Target, a bacterial response regulator: MILAIVDDMIFRGKVEEAAKQMGTPLTIAADAEAALRPGQGWSRVLIDLNLSGGDVVAMIRRLREAHPDVPVVGYCSHVQQNLKTQALEAGCTTVLPRSAFVQQLPELLSVETPPNIPE
Starting design, a 68-residue minibinder: MTKLEKKMQVNSEHHERKARIIAYGNARLAAARARGDSPEELQRIADRRDRAKSRNYKVSLREFKALN

A model of the two together, with the target as the first chain:
Amino acid sequence: MILAIVDDMIFRGKVEEAAKQMGTPLTIAADAEAALRPGQGWSRVLIDLNLSGGDVVAMIRRLREAHPDVPVVGYCSHVQQNLKTQALEAGCTTVLPRSAFVQQLPELLSVETPPNIPE
Amino acid sequence: MTKLEKKMQVNSEHHERKARIIAYGNARLAAARARGDSPEELQRIADRRDRAKSRNYKVSLREFKALN
């Protein structure tokens, strides 16, 4: 199960539509509390680093503590270098500009990351 | 106004309302901390802020989906 933490209505729609077209099970939440519930298993977490209403860096630290093996992919504006650095330091696996995130949605929403097949 | 323009307006108003809710609630928390208010009072203020955020999200999502 992939978790997308986003409260922007436009971006929520883009992620939801991409997952629908790929047939990928997706959970969308407006904040990180859904991700922090015990017993939840996530294969990947996608998070809008401009999620307002809190300290997103602190939320990422909590996510990493609760799910140490789950990749966390954040996105923000390409000009937000301080936020990017803080998110990586907090435990994001990757931080993408918003345009690159949209371009990579099909890959990010794959049910499983396929192994690199030698051919 | 097009359906896309209406959706963009709903989204913009959602973010504006959210920013105001957060700023107001955080200002109230800062004032309560400066007064030395009890942990219970701080929690009540935070809960009001968080309930207002939740209402704003739910209303905004409902309006957004109604434009589909």

Response regulators are the receiving half of bacterial two-component signalling. Nothing below was measured in a lab: the structures are computed, and so is the verdict on every edit.

The site on the target is small and mixed. Two acidic loop residues, D7 and D8, sit beside the start of a helix that presents M9, I10, R12 and E16. V6, I28 and A30 lie close by, and another loop adds L51, S52 and G53. In the starting model, the binder meets this surface with two helices. On helix 1, N11, H14 and H15 work around D7, D8 and M9, while K18 pairs with D7 and I22 rests on S52. On helix 2, Y57, L61 and F64 cover M9 and its neighbours, and K65 lies near R12.

Each variant below changes the working design, meaning the best one so far.

Q: N11 on helix 1 hydrogen-bonds to the target's D8 and to the backbone of M9, and lies against M9 and I10. K18, further along, forms a salt bridge with D7 and a hydrogen bond to S52. True or false: N11F+K18R makes the binder a weaker binder of the target.

A: True, and by a large margin, as predicted. The model no longer settles on a way of docking, so there are no new contacts to read. Phenylalanine can't replace the hydrogen bonds of N11, which may matter here, but K18R changed too and the two can't be separated. The working design keeps N11 and K18.

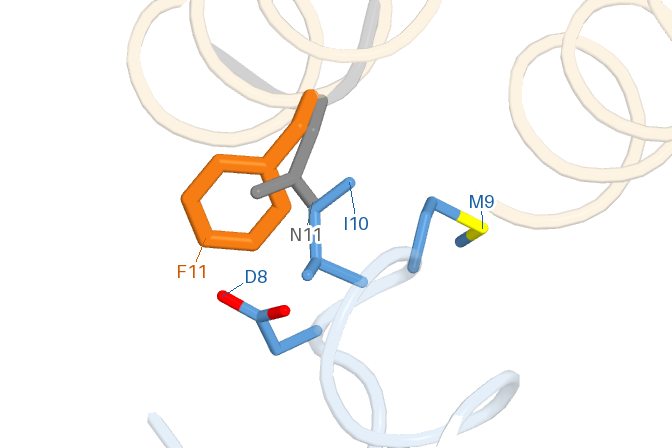
N11F beside the target's D8, M9 and I10, with the variant laid onto the earlier pose; the old side chain is gray, the new one orange and the target's residues blue. Throughout, dashed lines are the polar contacts of just the one model drawn; the text goes by what most predictions agree on, which may be fewer bonds.

Q: L61 sits on helix 2, against the target's M9 and R12. Tell me what L61V does to affinity for the target.

A: It raises it, by prediction. V61 still touches M9 and R12, and H14, over on helix 1, gains a hydrogen bond to D7. Valine is smaller but just as greasy, so a slimmer side chain probably suits this spot. L61V joins the working design.

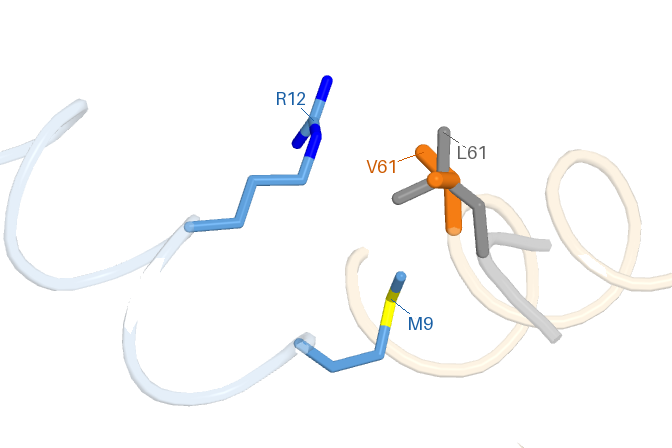
L61V facing the target's M9 and R12.

Q: H14 now hydrogen-bonds to D7, both to its side chain and to its backbone, and lies against D7 and M9. F64, on helix 2, covers M9 and I10. If you have time, could you check for me whether H14Y+F64Y gives the target a stronger partner than the working design?

A: Yes, the pair is predicted to be a stronger partner. Y14 keeps a hydrogen bond to D7 and its contact with M9, though not the bond to the D7 backbone. Y64 covers the same M9 and I10. Nearby, K18 picks up a hydrogen bond to the backbone of S52 and loses some packing against D7. Tyrosine offers both an aromatic ring and a polar hydroxyl, a plausible match for a site that is part greasy and part charged. Which edit helps more is unknown. Both are carried forward.

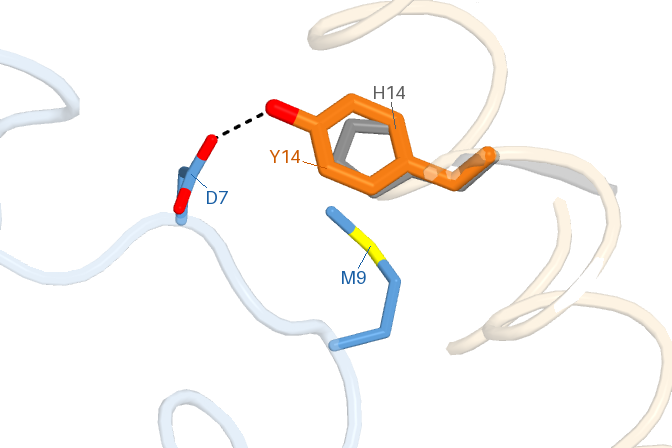
H14Y next to the target's D7 and M9.

Q: E63 is on helix 2 but has no steady contact with the target. Characterise the effect of E63I on binding to the target.

A: Unfavourable: binding is predicted to suffer, plainly though not drastically. I63 doesn't reach the target either, so the contacts don't explain the loss. The cause may lie within the binder itself, but that is a guess. E63 stays.

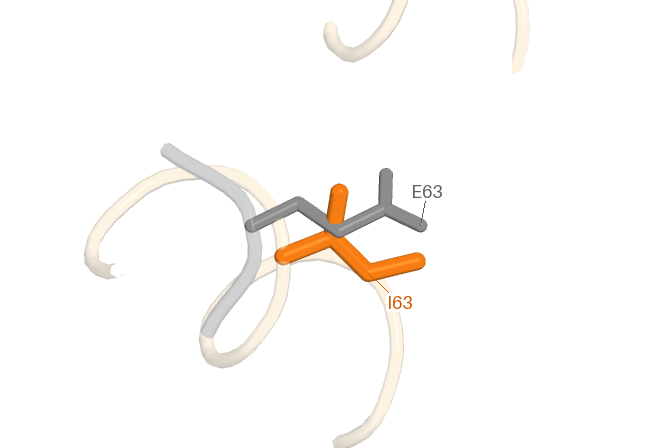
E63I on helix 2, with no target residue close enough to be drawn.

Q: Back to N11, with its hydrogen bonds to D8 and to the backbone of M9, and its packing on M9 and I10. This time it changes alone. Rank N11Y against the working design: which binds the target more strongly?

A: The working design, by a wide predicted margin. With Y11 the model finds no docking it trusts. Tyrosine can form hydrogen bonds, so polarity alone doesn't seem to be enough. It is also much larger than asparagine, and that bulk is the likelier problem. N11 stays.

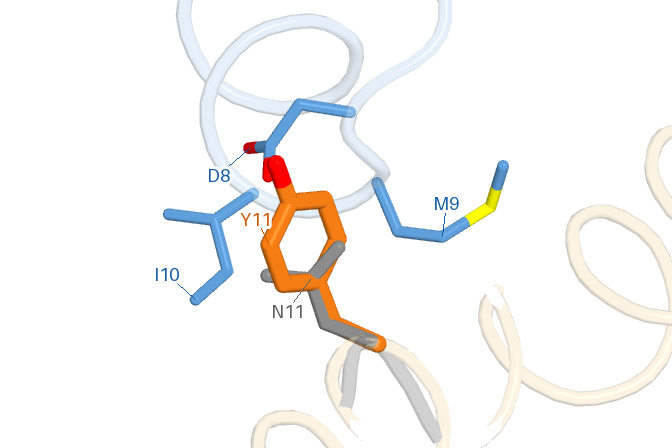
N11Y near the target's D8, M9 and I10, with the variant laid onto the earlier pose.

Q: Three positions change together. Y14 hydrogen-bonds to D7 and lies against D7 and M9, K53 only grazes G53, and S60 rests on M9. True or false: Y14W+K53R+S60K makes the binder a weaker binder of the target.

A: True, and the predicted drop is large. The docked arrangement becomes uncertain, so the fate of each contact is unknown. One candidate is S60K, which puts a long, charged chain where a small serine sat on a greasy methionine. The larger ring of W14 is another, and nothing here separates them. All three edits are dropped.

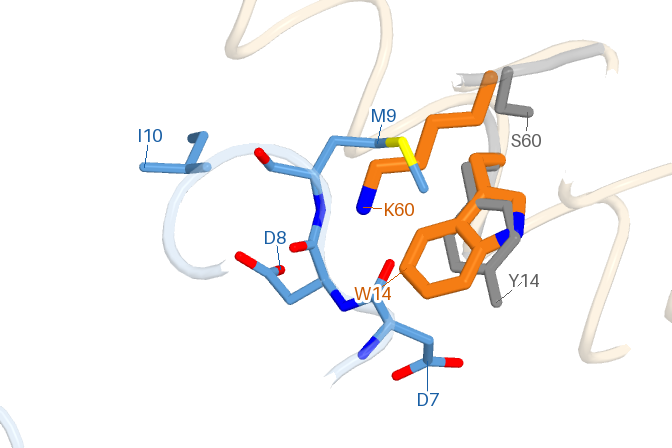
Y14W and S60K around the target's D7, D8, M9 and I10, with the variant laid onto the earlier pose.

Q: K65, near the end of helix 2, forms a salt bridge with the target's E16, although it also sits close to the like-charged R12. K53 just brushes G53. Tell me what K53T+K65L does to affinity for the target.

A: It lowers it sharply, according to the model. Neither T53 nor L65 holds a steady contact with the target, and Y57 loses its packing against R12. Leucine has no charge to offer E16, so the lost salt bridge is a reasonable suspect, though K53T came along with it. Both lysines stay.

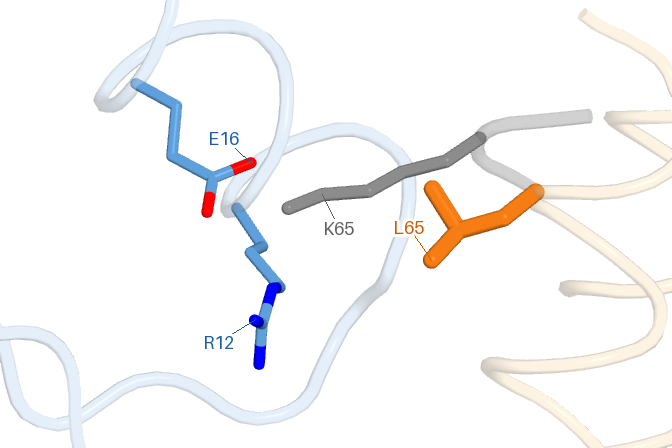
K65L near the target's R12 and E16.

Q: N11 has the contacts described above. Y57, on helix 2, lies against D7, M9, R12 and A30 and hydrogen-bonds to R12, while Y64 covers M9 and I10. If you have time, could you check for me whether N11P+Y57Q+Y64F gives the target a stronger partner than the working design?

A: No, a much weaker one is expected. No dependable docked structure comes back. Proline can't make the side-chain hydrogen bonds of N11 and tends to disrupt helices, and glutamine lacks the aromatic ring of Y57. Either could do the damage, so the result says little about Y64F. The working design is unchanged.

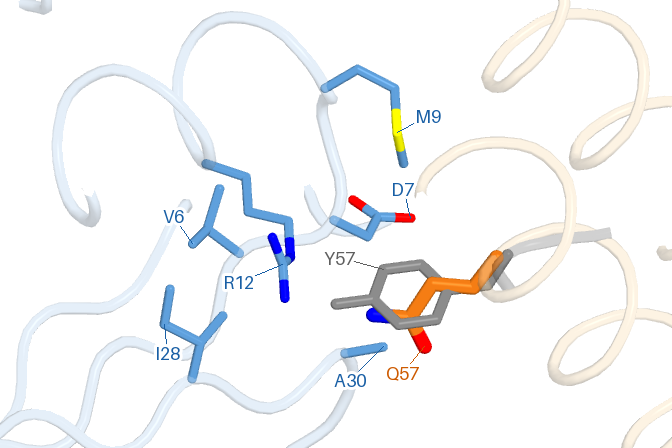
Y57Q among the target's V6, D7, M9, R12, I28 and A30, with the variant laid onto the earlier pose.

Q: Y14 touches D7 and M9, and Y64 touches M9 and I10. K18 holds D7 through a salt bridge and S52 through hydrogen bonds to its side chain and backbone. Characterise the effect of Y14A+K18R+Y64T on binding to the target.

A: Unfavourable: binding is predicted to suffer badly, and the model can't place the binder with confidence. Two aromatic rings vanish at once, which probably leaves M9 poorly covered. Arginine keeps the positive charge of K18, so its share of the blame is unclear. None of the three is kept.

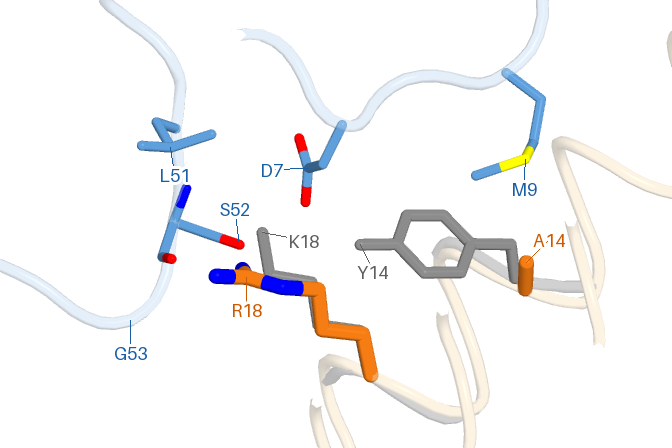
K18R and Y14A near the target's D7, M9, L51, S52 and G53, with the variant laid onto the earlier pose.

Q: N11 changes alone again, to a residue of almost the same size. Its partners are still D8, M9 and I10. Rank N11D against the working design: which binds the target more strongly?

A: The working design, and the predicted gap is large. The interface loses its definition in the model. Aspartate matches asparagine in size but carries a negative charge, and it would face the equally negative D8. Repulsion is the likely reason. N11 remains.

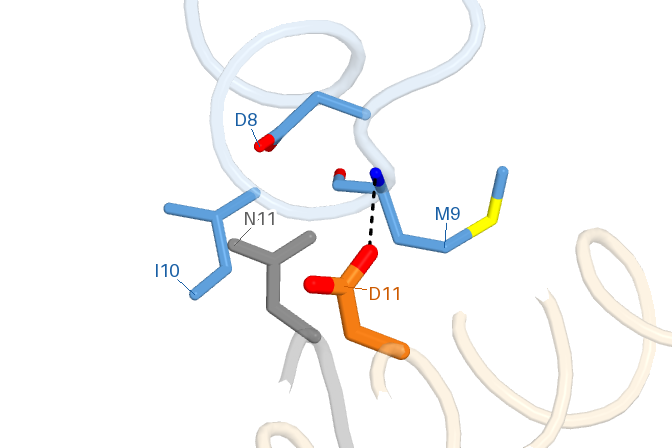
N11D facing the target's D8, M9 and I10.

Q: Histidine is polar, can form hydrogen bonds and needn't carry a negative charge. It takes over from N11 beside D8, M9 and I10. True or false: N11H makes the binder a weaker binder of the target.

A: True, and much weaker by prediction. Once more no docking stands out. Histidine's ring is bulkier than asparagine's short amide, so it may not fit the same hydrogen bonds. N11 is kept.

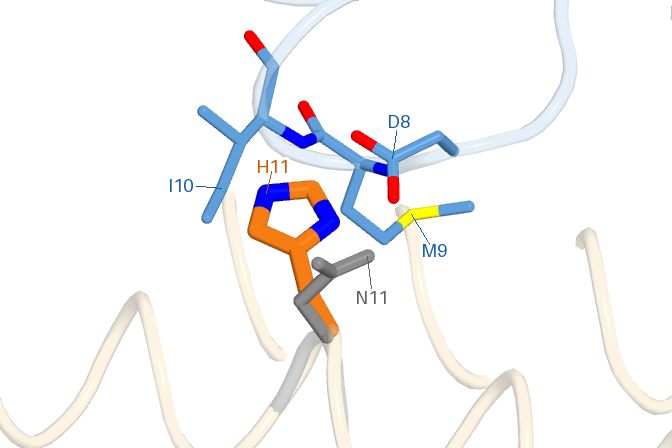
N11H by the target's D8, M9 and I10, with the variant laid onto the earlier pose.

Q: Y64, on helix 2, lies over the target's M9 and I10. Here it changes alone. Tell me what Y64K does to affinity for the target.

A: It lowers it, and the modelled loss is large. The binder's placement becomes unreliable. Lysine swaps an aromatic ring for a flexible, charged chain, a poor match for two greasy residues. Y64 stays.

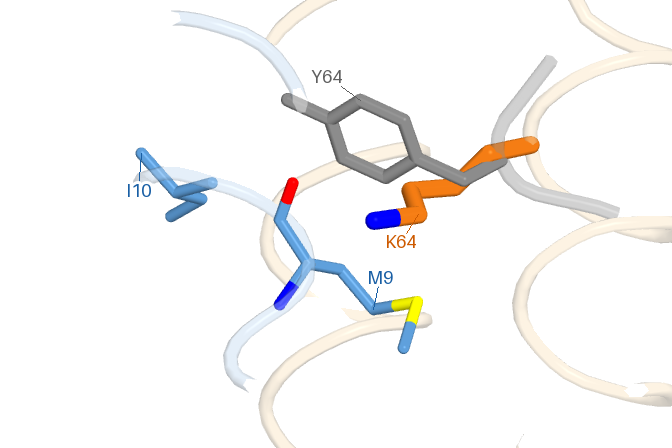
Y64K over the target's M9 and I10, with the variant laid onto the earlier pose.

Q: M8 barely reaches I10, and K53 barely reaches G53. Y14 is more engaged, with a hydrogen bond to D7 and packing on D7 and M9. If you have time, could you check for me whether M8E+Y14F+K53I gives the target a stronger partner than the working design?

A: Yes, a stronger partner is predicted. F14 still lies against D7 and M9 but gives up the hydrogen bond to D7. E8 stays at the fringe near I10, and I53 has no steady contact. The ring at position 14 may therefore matter more than its hydroxyl, but the gain belongs to the three edits jointly. All three enter the working design.

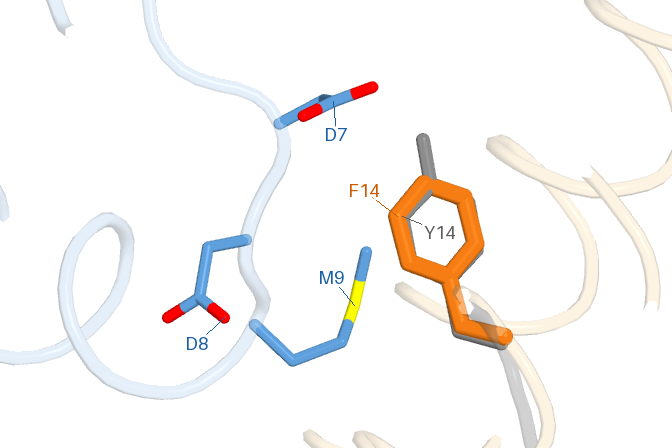
Y14F beside the target's D7, D8 and M9.

Q: H15 hydrogen-bonds to D8 and lies against it. Y57 covers D7, M9, R12 and A30 and hydrogen-bonds to R12, and Y64 covers M9 and I10. Characterise the effect of H15N+Y57R+Y64W on binding to the target.

A: Unfavourable: binding is predicted to suffer heavily, with no trustworthy docked arrangement. Y57R is a natural suspect, since it places a positive charge near the positive R12 and removes a ring. The other two edits can't be cleared or blamed. The working design stands.

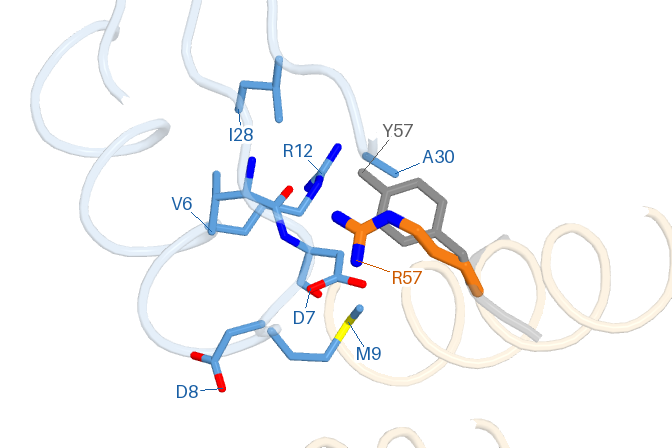
Y57R amid the target's V6, D7, D8, M9, R12, I28 and A30, with the variant laid onto the earlier pose.

Q: N11 has its hydrogen bonds to D8 and the M9 backbone, and K18 has its salt bridge to D7 and hydrogen bonds to S52. Rank N11I+K18R against the working design: which binds the target more strongly?

A: The working design, by a wide margin in the prediction. The model can't commit to a pose. Isoleucine might suit M9 and I10, but it can't form a side-chain hydrogen bond with D8, which probably costs more. The part played by K18R is again hidden. Neither edit is kept.

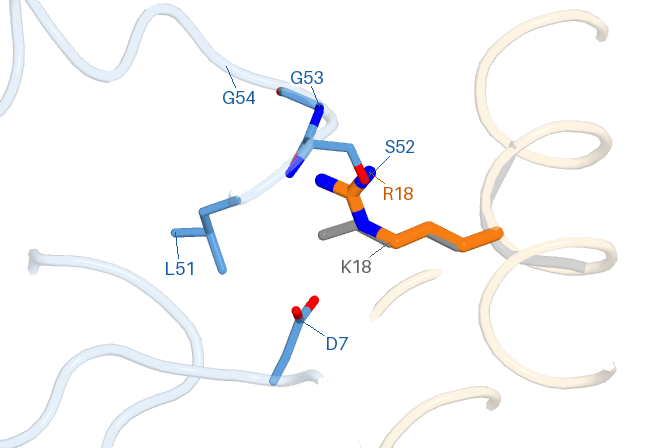
K18R near the target's D7, L51, S52, G53 and G54, with the variant laid onto the earlier pose.

Q: N11 is as before, and F14 lies against D7 and M9. True or false: N11I+F14V makes the binder a weaker binder of the target.

A: True, and the predicted fall is large. The contacts can't be read from so uncertain a model. N11I removes polar side-chain contacts and F14V removes an aromatic ring, so either or both may be responsible. N11 and F14 stay.

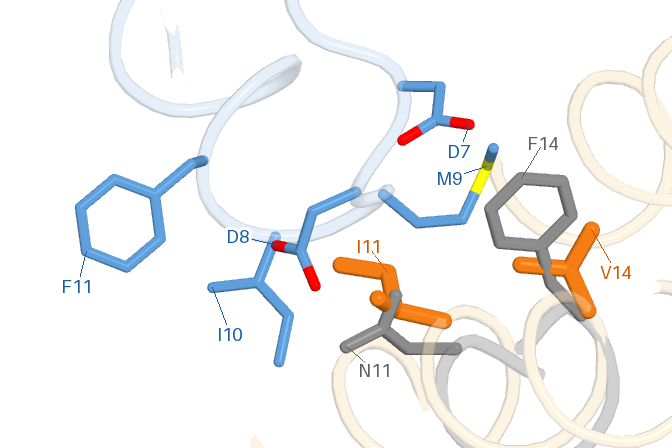
N11I and F14V near the target's D7, D8, M9, I10 and F11, with the variant laid onto the earlier pose.

Q: Y57 packs on D7, M9, R12 and A30, and hydrogen-bonds to R12. Removing only its hydroxyl tests that bond. Tell me what Y57F does to affinity for the target.

A: It lowers it, plainly but not drastically, by prediction. F57 keeps all the packing and loses only the hydrogen bond to R12. That bond is the likely difference. Y57 stays.

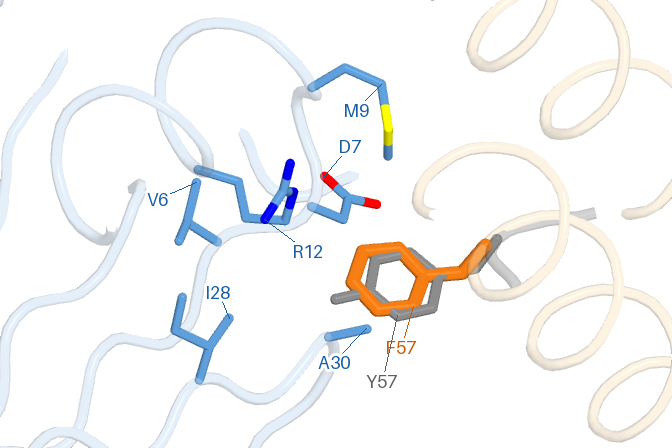
Y57F among the target's V6, D7, M9, R12, I28 and A30.

The best design overall is therefore the one that took in M8E+Y14F+K53I, on top of L61V and H14Y+F64Y. It is predicted to bind far more strongly than the start, with a confidently modelled interface.

Final design: MTKLEKKEQVNSEFHERKARIIAYGNARLAAARARGDSPEELQRIADRRDRAISRNYKVSVREYKALN

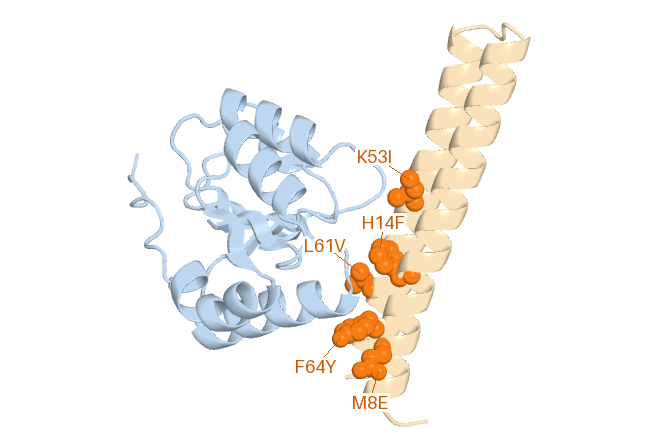
The whole final complex, with the target pale blue, the binder pale orange and the side chains that differ from the start as orange spheres.

What does this target want from a binder? The predictions favor asparagine at position 11 most clearly: it is small, polar and uncharged, and it meets D8 and the M9 backbone. Tyrosine, aspartate and histidine each fail there alone, while phenylalanine, proline and isoleucine fail in company. Position 14 seems to want an aromatic ring over D7 and M9. Tyrosine and phenylalanine both appear in improved designs, whereas tryptophan, alanine and valine appear only in poor combinations.

On helix 2, Y57 is favored for both its ring and its hydrogen bond to R12. Position 64 calls for an aromatic over M9 and I10, and lysine is a clear thing to avoid. At 61, valine is preferred to leucine. K18, between D7 and S52, and K65, facing E16, look worth keeping for their positive charge, though neither was tested alone. H15 is also best left beside D8, with the same doubt.

The broader lesson is to match the surface piece by piece: a compact polar group at D8, positive charge for D7 and E16, and rings over M9. Avoid negative charge or bulk at position 11, and be careful even away from the contacts, as E63I shows. Whether any of these designs truly binds remains unknown.